Side-chain chemistry at the interface of a minibinder and a DUF1488 protein

The target was a DUF1488 domain-containing protein from Rhizobiaceae, and the sequence used may represent just one domain of it.

Target sequence: MTLSFPNAARSYDETHMRVRFTGYDGMFEIKCFLSVDVFSGELSPRNATEKAYLAAFDDMRAQILETARRVYKSRPQATILLDRSHFH

The binder was a 93-residue helical minibinder with this starting sequence: NSFESLLLEEQLRRMTPEELNDRFSKFLRKLVEEDGINDPEMLRHILRRNHDMFRKYAIKDKGILLEIMKEAVDYLKSQGFDFSELFEEFKKD

Predicted starting complex, target first:
């Protein structure tokens, strides 16, 4: 039981300070979110832009996707929120 | 109990085999034709996972399930991916 991420699209939700991305369990959509607090060591919220957050996501993409798979495996849900605590 | 199982079962119980086949066909076409996916192992996993979910939660008639999976396997074969061995596994399940 493994999430697939066939579409590399991601978008920034400024209201909730999250990057959205989509996974699939089979053909079923799993809505994934990454809190930008994951990037707080490199990017200040005061100065960071949507472009900067999406670039940071792309740089960490492999680790983010693997973390999402791990979280989903331990507690499958239609919506997954990843934050700094999921990354060591 | 897994929250995934409850969510998937609820969604799947509301879908007819025709709706499942339509959504599955559209999903596979998007992956291959729009997204350009050419990874046979990813496609194999997707086929196996959807077969197992349909069987467990939505489609009790094995003949209907196999018709849906045959259509998917045939489409993928038309795109250069041969999953005939996997289809034989579905027939034995």
């Amino acid at each position: 039981m493994t999430l697939s991420f066939p579409n590399a699209a991601r978008s920034y939700d400024e209201t909730h300070m999250r990057v959205r991305f989509t996974g699939y369990d089979g053909m079923f959509e799993i809505k994934c979110f990454l809190s930008v607090d994951v990037f707080s060591g490199e990017l200040s919220p005061r100065n960071a832009t949507e472009k900067a957050y999406l670039a940071a996501f792309d740089d960490m993409r492999a680790q983010i996707l693997e973390t999402a798979r791990r979280v989903y495996k331990s507690r499958p849900q239609a919506t997954i929120l990843l934050d700094r605590s999921h990354f060591h | 109990n897994s929250f995934e199982s409850l969510l998937l079962e609820e969604q799947l119980r509301r879908m007819t085999p025709e709706e499942l086949n339509d959504r599955f066909s559209k999903f596979l076409r998007k992956l291959v034709e729009e997204d350009g996916i050419n990874d046979p192992e990813m496609l194999r996993h997707i086929l196996r996972r959807n077969h197992d979910m349909f069987r467990k939660y939505a489609i009790k008639d094995k003949g209907i399930l196999l018709e849906i999976m045959k259509e998917a396997v045939d489409y993928l074969k038309s795109q250069g991916f041969d999953f005939s061995e996997l289809f034989e596994e579905f027939k034995k399940d």

The site on the target had three parts: the N-terminal stretch from Met1 to Asn7, a segment from Tyr24 to Ile30 in which Gly26 and Met27 formed a turn between two strands, and a patch comprising helical Tyr72 and loop residues Pro76 to Ala78. All structures and effects on binding described here came from a predictive model, with no laboratory measurement behind them.

In each round, mutations were made in the parent sequence, meaning the best design up to that point, and the variant was compared with it.

1. K30Y, in helix 2 of the binder, came out behind in the prediction. Lys30 had only grazed the target's Asn7. With a rigid aromatic ring in place of the flexible, charged chain, the binder could not be placed reliably on the target, so there were no trustworthy new contacts to explain the loss.

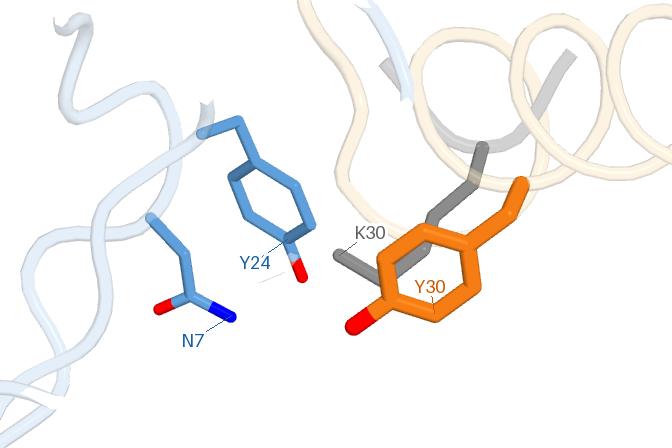
The K30Y mutation, with the old side chain in gray, the new one in orange, and target residues Asn7 and Tyr24 in blue. In every panel, a dashed line is a polar contact in that particular model; the text counts only contacts that most of the models share.

2. L31Q, also in helix 2, left predicted affinity about the same. Leu31 had rested against the target's Pro6, whereas the polar glutamine only skimmed Pro6 and Tyr24. Meanwhile, binder Arg49 gained a contact with target Thr2, which may have offset the looser packing. The starting design remained the parent sequence.

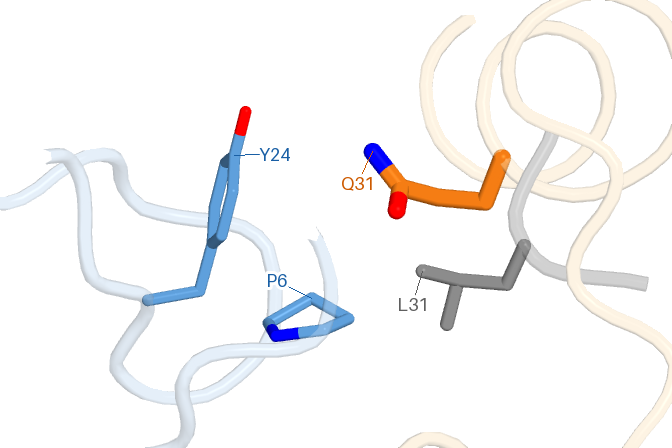
The L31Q mutation beside target residues Pro6 and Tyr24.

3. With N21L in helix 2, predicted affinity increased. Neither asparagine nor leucine made a lasting contact with the target, but elsewhere binder Met15 now met target Met27, and binder Arg49 reached target Thr2. Leucine generally suits a helix better than asparagine does, so an indirect effect through the binder's fold was possible, though unproven. This variant became the parent sequence.

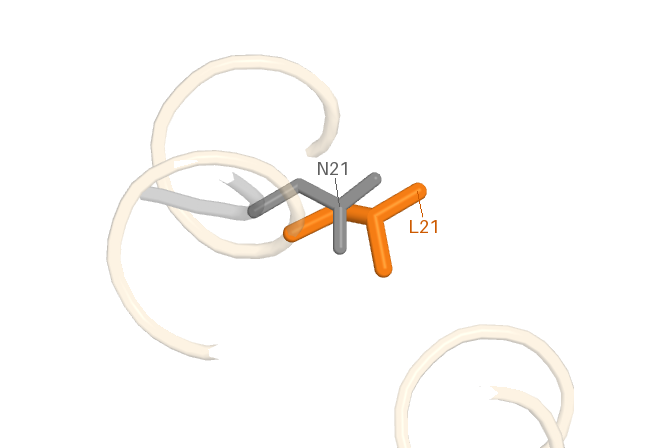
The N21L mutation, with no target residue near enough to be drawn.

4. S2Q, in the binder's N-terminal loop, scored about level with the parent sequence and was not kept. Ser2 had brushed the target's Pro76 and Gln77, while the longer glutamine found no consistent partner. Binder Asp35 picked up a contact with target Asn7. These changes at the rim of the interface apparently amounted to little.

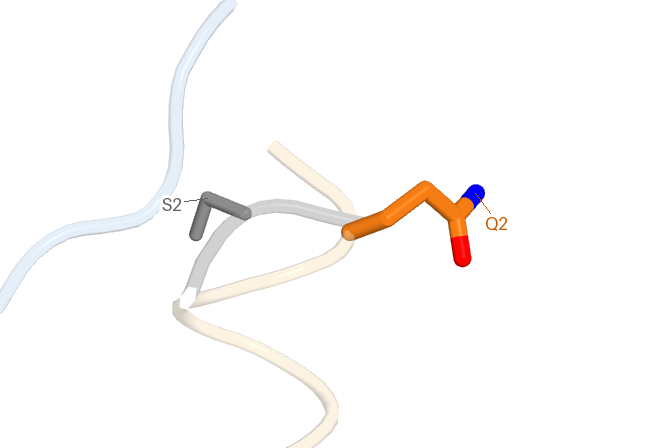
The S2Q mutation, with the old binder superimposed on the new pose and no target residue close enough to show.

5. Together, E4L in the N-terminal loop and R49T in helix 3 were predicted to destabilize the complex. Glu4 had hydrogen-bonded to the backbone of target Ala78; leucine lay against Pro76, Gln77 and Ala78, but its side chain could form no such bond. Arg49 had made a salt bridge with target Asp25 and leaned on Thr2 and Gly26, all of which the short, neutral threonine gave up. Other contacts shifted too: binder Phe27 left target Gly26 and binder Met53 left target Asp25, while binder Leu8, Met15 and Asp35 gained partners. The missing salt bridge was a plausible cause, but neither mutation was tested alone.

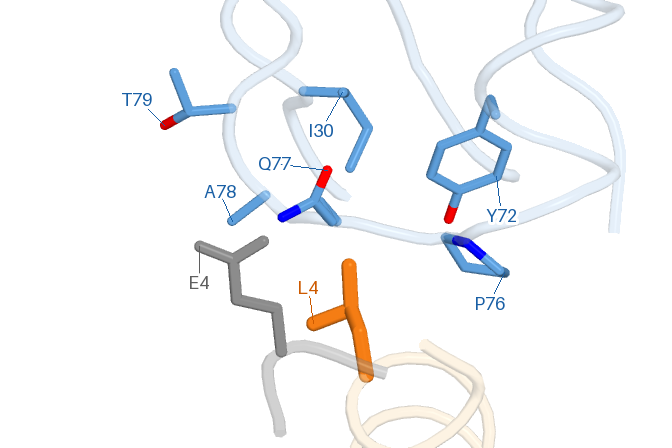
The E4L mutation among target residues including Tyr72, Pro76, Gln77 and Ala78.

6. The calculation disfavored M42V, in helix 3. Both methionine and valine sat against the target's Pro6, so the contacts did not account for the result. Valine is shorter and branches close to the backbone, and it may have fitted the proline ring less snugly or supported the helix less well.

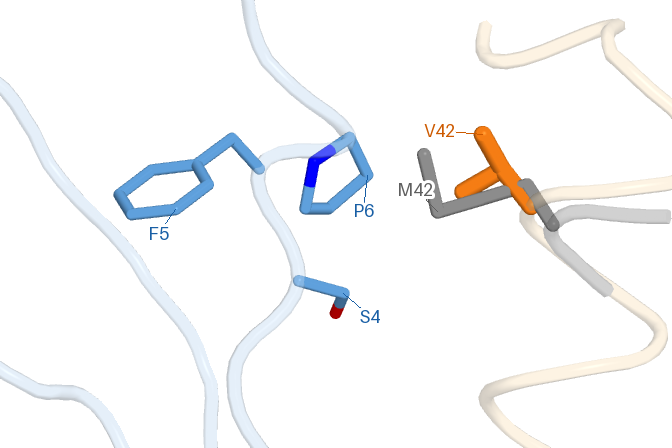
The M42V mutation next to target residues Ser4, Phe5 and Pro6.

7. S5A, in the N-terminal loop, made no appreciable difference to the prediction. Ser5 had lain against the target's Pro76, and alanine kept only a glancing contact there. The serine hydroxyl thus seemed to contribute little, and the parent sequence stayed as it was.

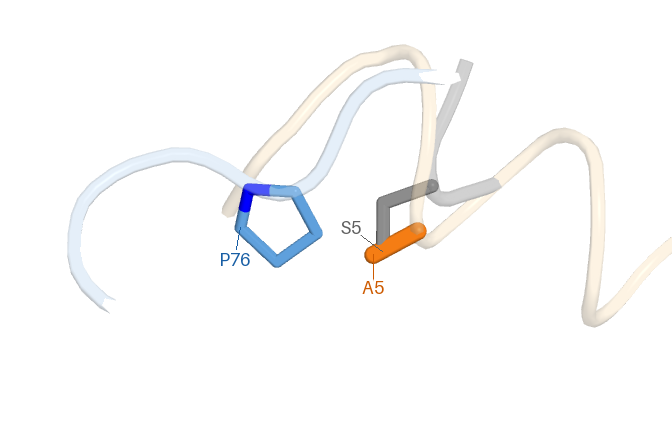
The S5A mutation near target residue Pro76.

8. Predicted affinity decreased sharply with D35N in helix 2 and I46S in helix 3. Asp35 had lightly touched target Asn7, as Ile46 had target Ser4, and neither replacement held a contact. Binder Arg49 also slipped away from target Thr2. Such small losses hardly explained so large a drop. Exchanging a bulky hydrophobic residue for serine may have weakened the binder's own packing, but that could not be separated from the removal of the charge at position 35.

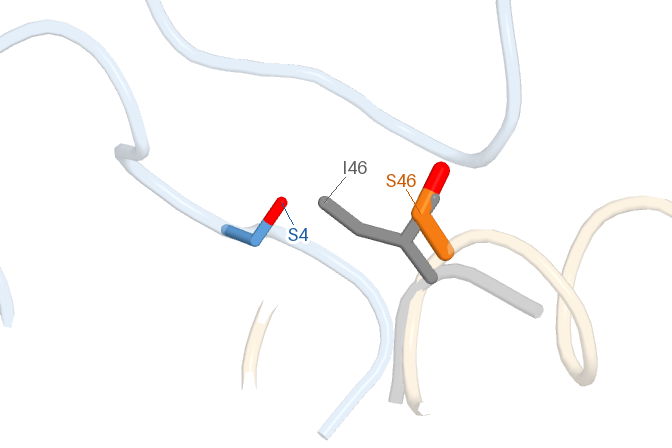
The I46S mutation near target residue Ser4.

9. I37R, in the loop between helices 2 and 3, scored far below the parent sequence. Ile37 had joined binder Leu31 and Met42 around the target's Pro6, whereas arginine lay against target Asn7 instead. A proline ring offers a nonpolar surface, so the long, charged side chain probably left a gap in the hydrophobic cluster covering it.

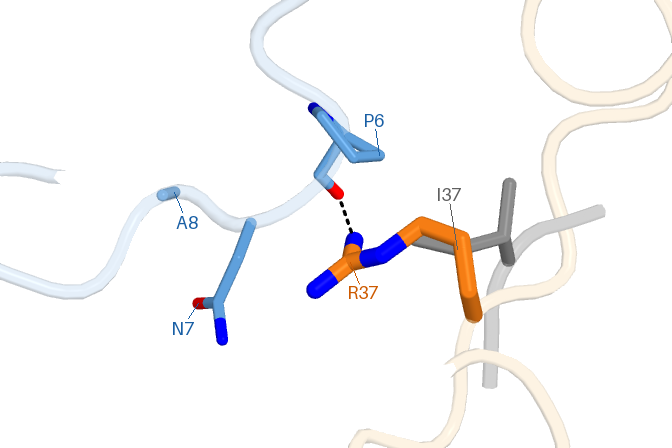
The I37R mutation alongside target residues Pro6, Asn7 and Ala8.

10. L8H, in helix 1, was predicted to stabilize the complex. Histidine contacted the target's Phe28 just as leucine had, and binder Met15 now reached that ring as well. The gain may have come from fuller coverage of Phe28 by the surrounding residues, rather than from anything unique to histidine. L8H joined N21L in the parent sequence.

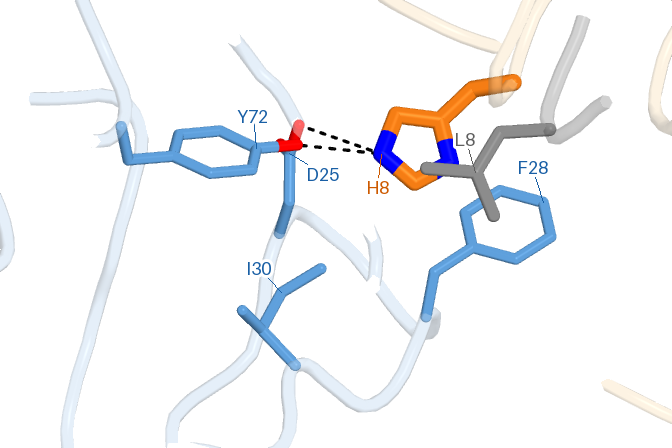
The L8H mutation with target residues Asp25, Phe28, Ile30 and Tyr72.

11. The pairing of Q11K in helix 1 with F27L in helix 2 came out behind in the prediction. Lys11 made fuller contact with target Phe28 than glutamine had. Binder Phe27, however, had spanned target Tyr24, Gly26 and Met27, and the smaller leucine missed Gly26. Binder Met15 and Arg23 also lost target Phe28, and binder Phe24 lost target Met27. A looser fit around the turn was the likely problem, although either mutation could have contributed.

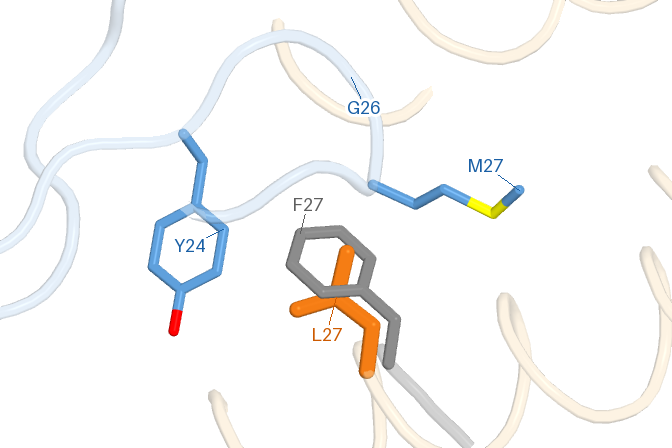
The F27L mutation facing target residues Tyr24, Gly26 and Met27.

12. L20I, in helix 2, was essentially neutral in the calculation and was not carried forward. The faint contact between Leu20 and target Met27 disappeared, as did that between binder Met15 and target Phe28. The latter came at no evident cost, a reason not to credit that contact alone for the result of round 10.

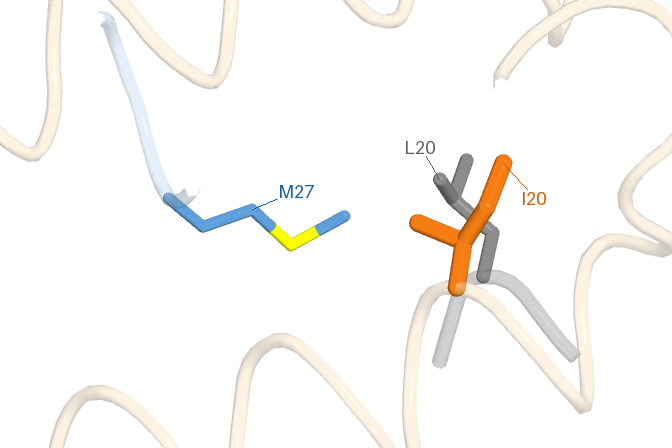
The L20I mutation near target residue Met27.

13. F27W, in helix 2, scored below the parent sequence. Tryptophan kept the contacts with target Tyr24, Gly26 and Met27 and added a hydrogen bond to the Met27 backbone, while binder Met15 lost target Phe28. These changes did not clearly explain the decline. The larger ring may have crowded its neighbors, costing more than the new hydrogen bond returned.

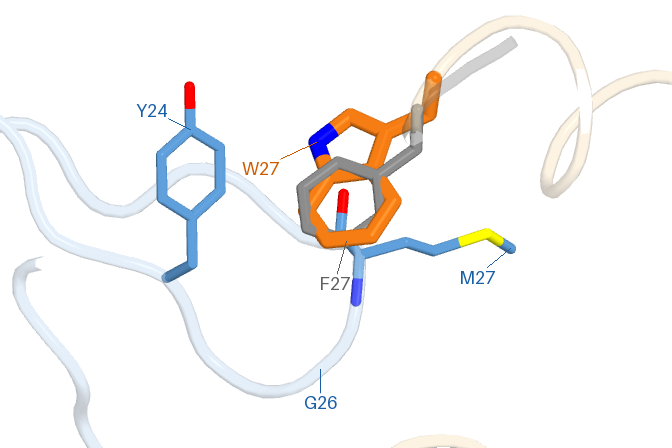
The F27W mutation with target residues Tyr24, Gly26 and Met27.

14. F27E, at the same position, was strongly disfavored by the calculation. Where phenylalanine had covered target Tyr24, Gly26 and Met27, the glutamate variant yielded no dependable binding arrangement. Burying a carboxylate against a largely nonpolar surface, close to target Asp25, would be expected to be costly. Taken with the leucine and tryptophan variants, this suggested that the position needed both hydrophobicity and a particular size.

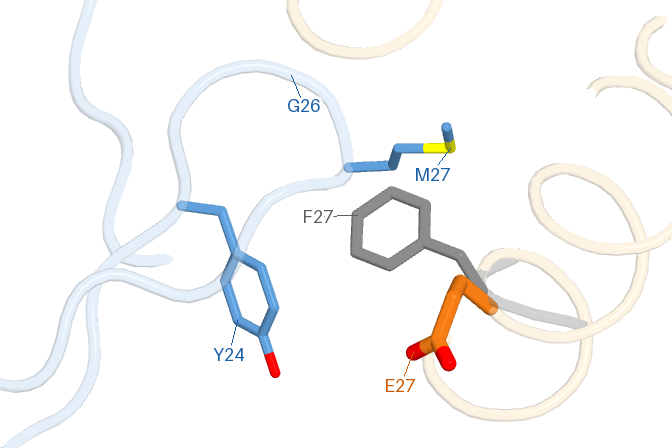
The F27E variant superimposed on the earlier design's pose, with target residues Tyr24, Gly26 and Met27.

15. H8P in helix 1, combined with I37L in the loop after helix 2, came out ahead in the prediction. Pro8 kept the contact that histidine had made with target Phe28 and also reached target Asp25. Leu37 stayed on target Pro6, preserving the nonpolar contact that arginine had abandoned, while binder Leu7 lost target Ala78. Proline usually disrupts helices but is tolerated at their start, where this one sat, and its compact ring may have nestled closer to the target. The gain could not be assigned to either mutation alone, and both entered the parent sequence.

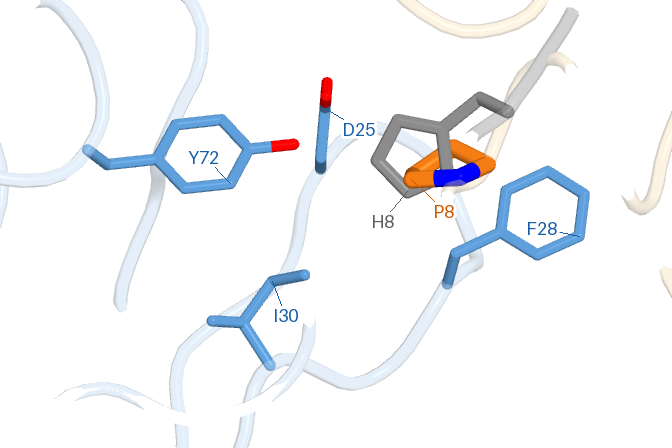
The H8P mutation with target residues Asp25, Phe28, Ile30 and Tyr72.

16. L21N, which restored the original residue in helix 2, left predicted affinity roughly unchanged. Once again, neither side chain engaged the target. The advantage of leucine in round 3 may therefore have depended on the rest of the sequence, or partly reflected variation between predictions. The parent sequence retained Leu21.

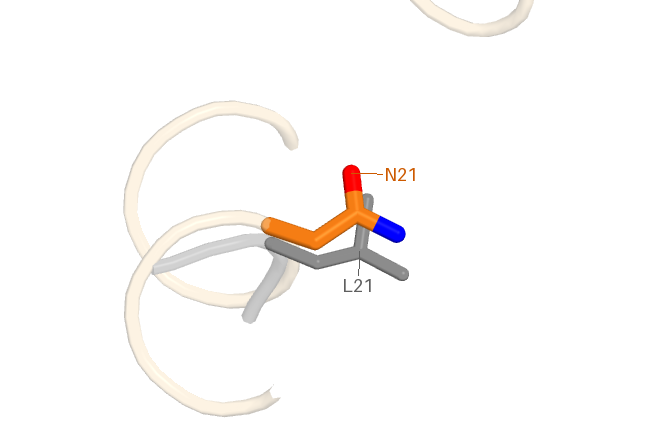
The L21N mutation, with no target residue within drawing distance.

The best design overall was the variant from round 15. It differed from the start by L8P, N21L and I37L, scored far above it, and had a confidently predicted interface.

Final sequence: NSFESLLPEEQLRRMTPEELLDRFSKFLRKLVEEDGLNDPEMLRHILRRNHDMFRKYAIKDKGILLEIMKEAVDYLKSQGFDFSELFEEFKKD

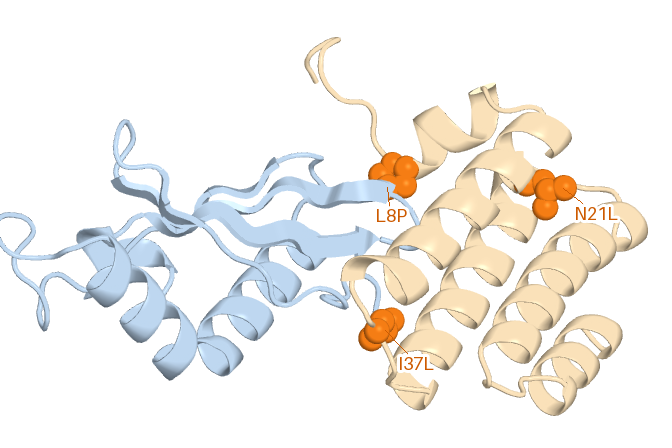
The whole final complex, with the target in pale blue, the binder in pale orange, and side chains that differ from the start as orange spheres.

The predictions favored a binder that enclosed the target's turn with well-fitted, mostly nonpolar side chains. Phenylalanine was the best residue tried at binder position 27, lying across target Tyr24, Gly26 and Met27. Binder Met15, Arg23, Phe24 and Phe54 also surrounded target Met27, and binder Asn50 hydrogen-bonded to its backbone. Target Phe28 was covered by a group including binder Pro8, Gln11, Leu12 and Met53. At position 8, histidine was favored over leucine, and proline did better still when accompanied by I37L.

The other modelled anchor was target Pro6, cupped by binder Leu31, Leu37, Met42 and Ile46. Here the predictions favored leucine or isoleucine at position 37 and methionine over valine at 42, while position 31 tolerated glutamine. They also supported keeping binder Arg49 for its salt bridge to target Asp25, along with binder Glu4, Asp35 and Ile46, although that evidence came only from paired mutations. The changes most clearly disfavored were glutamate at position 27, arginine at 37, and D35N together with I46S, so the predictions argued above all against putting charge where the binder covered the target's nonpolar surfaces.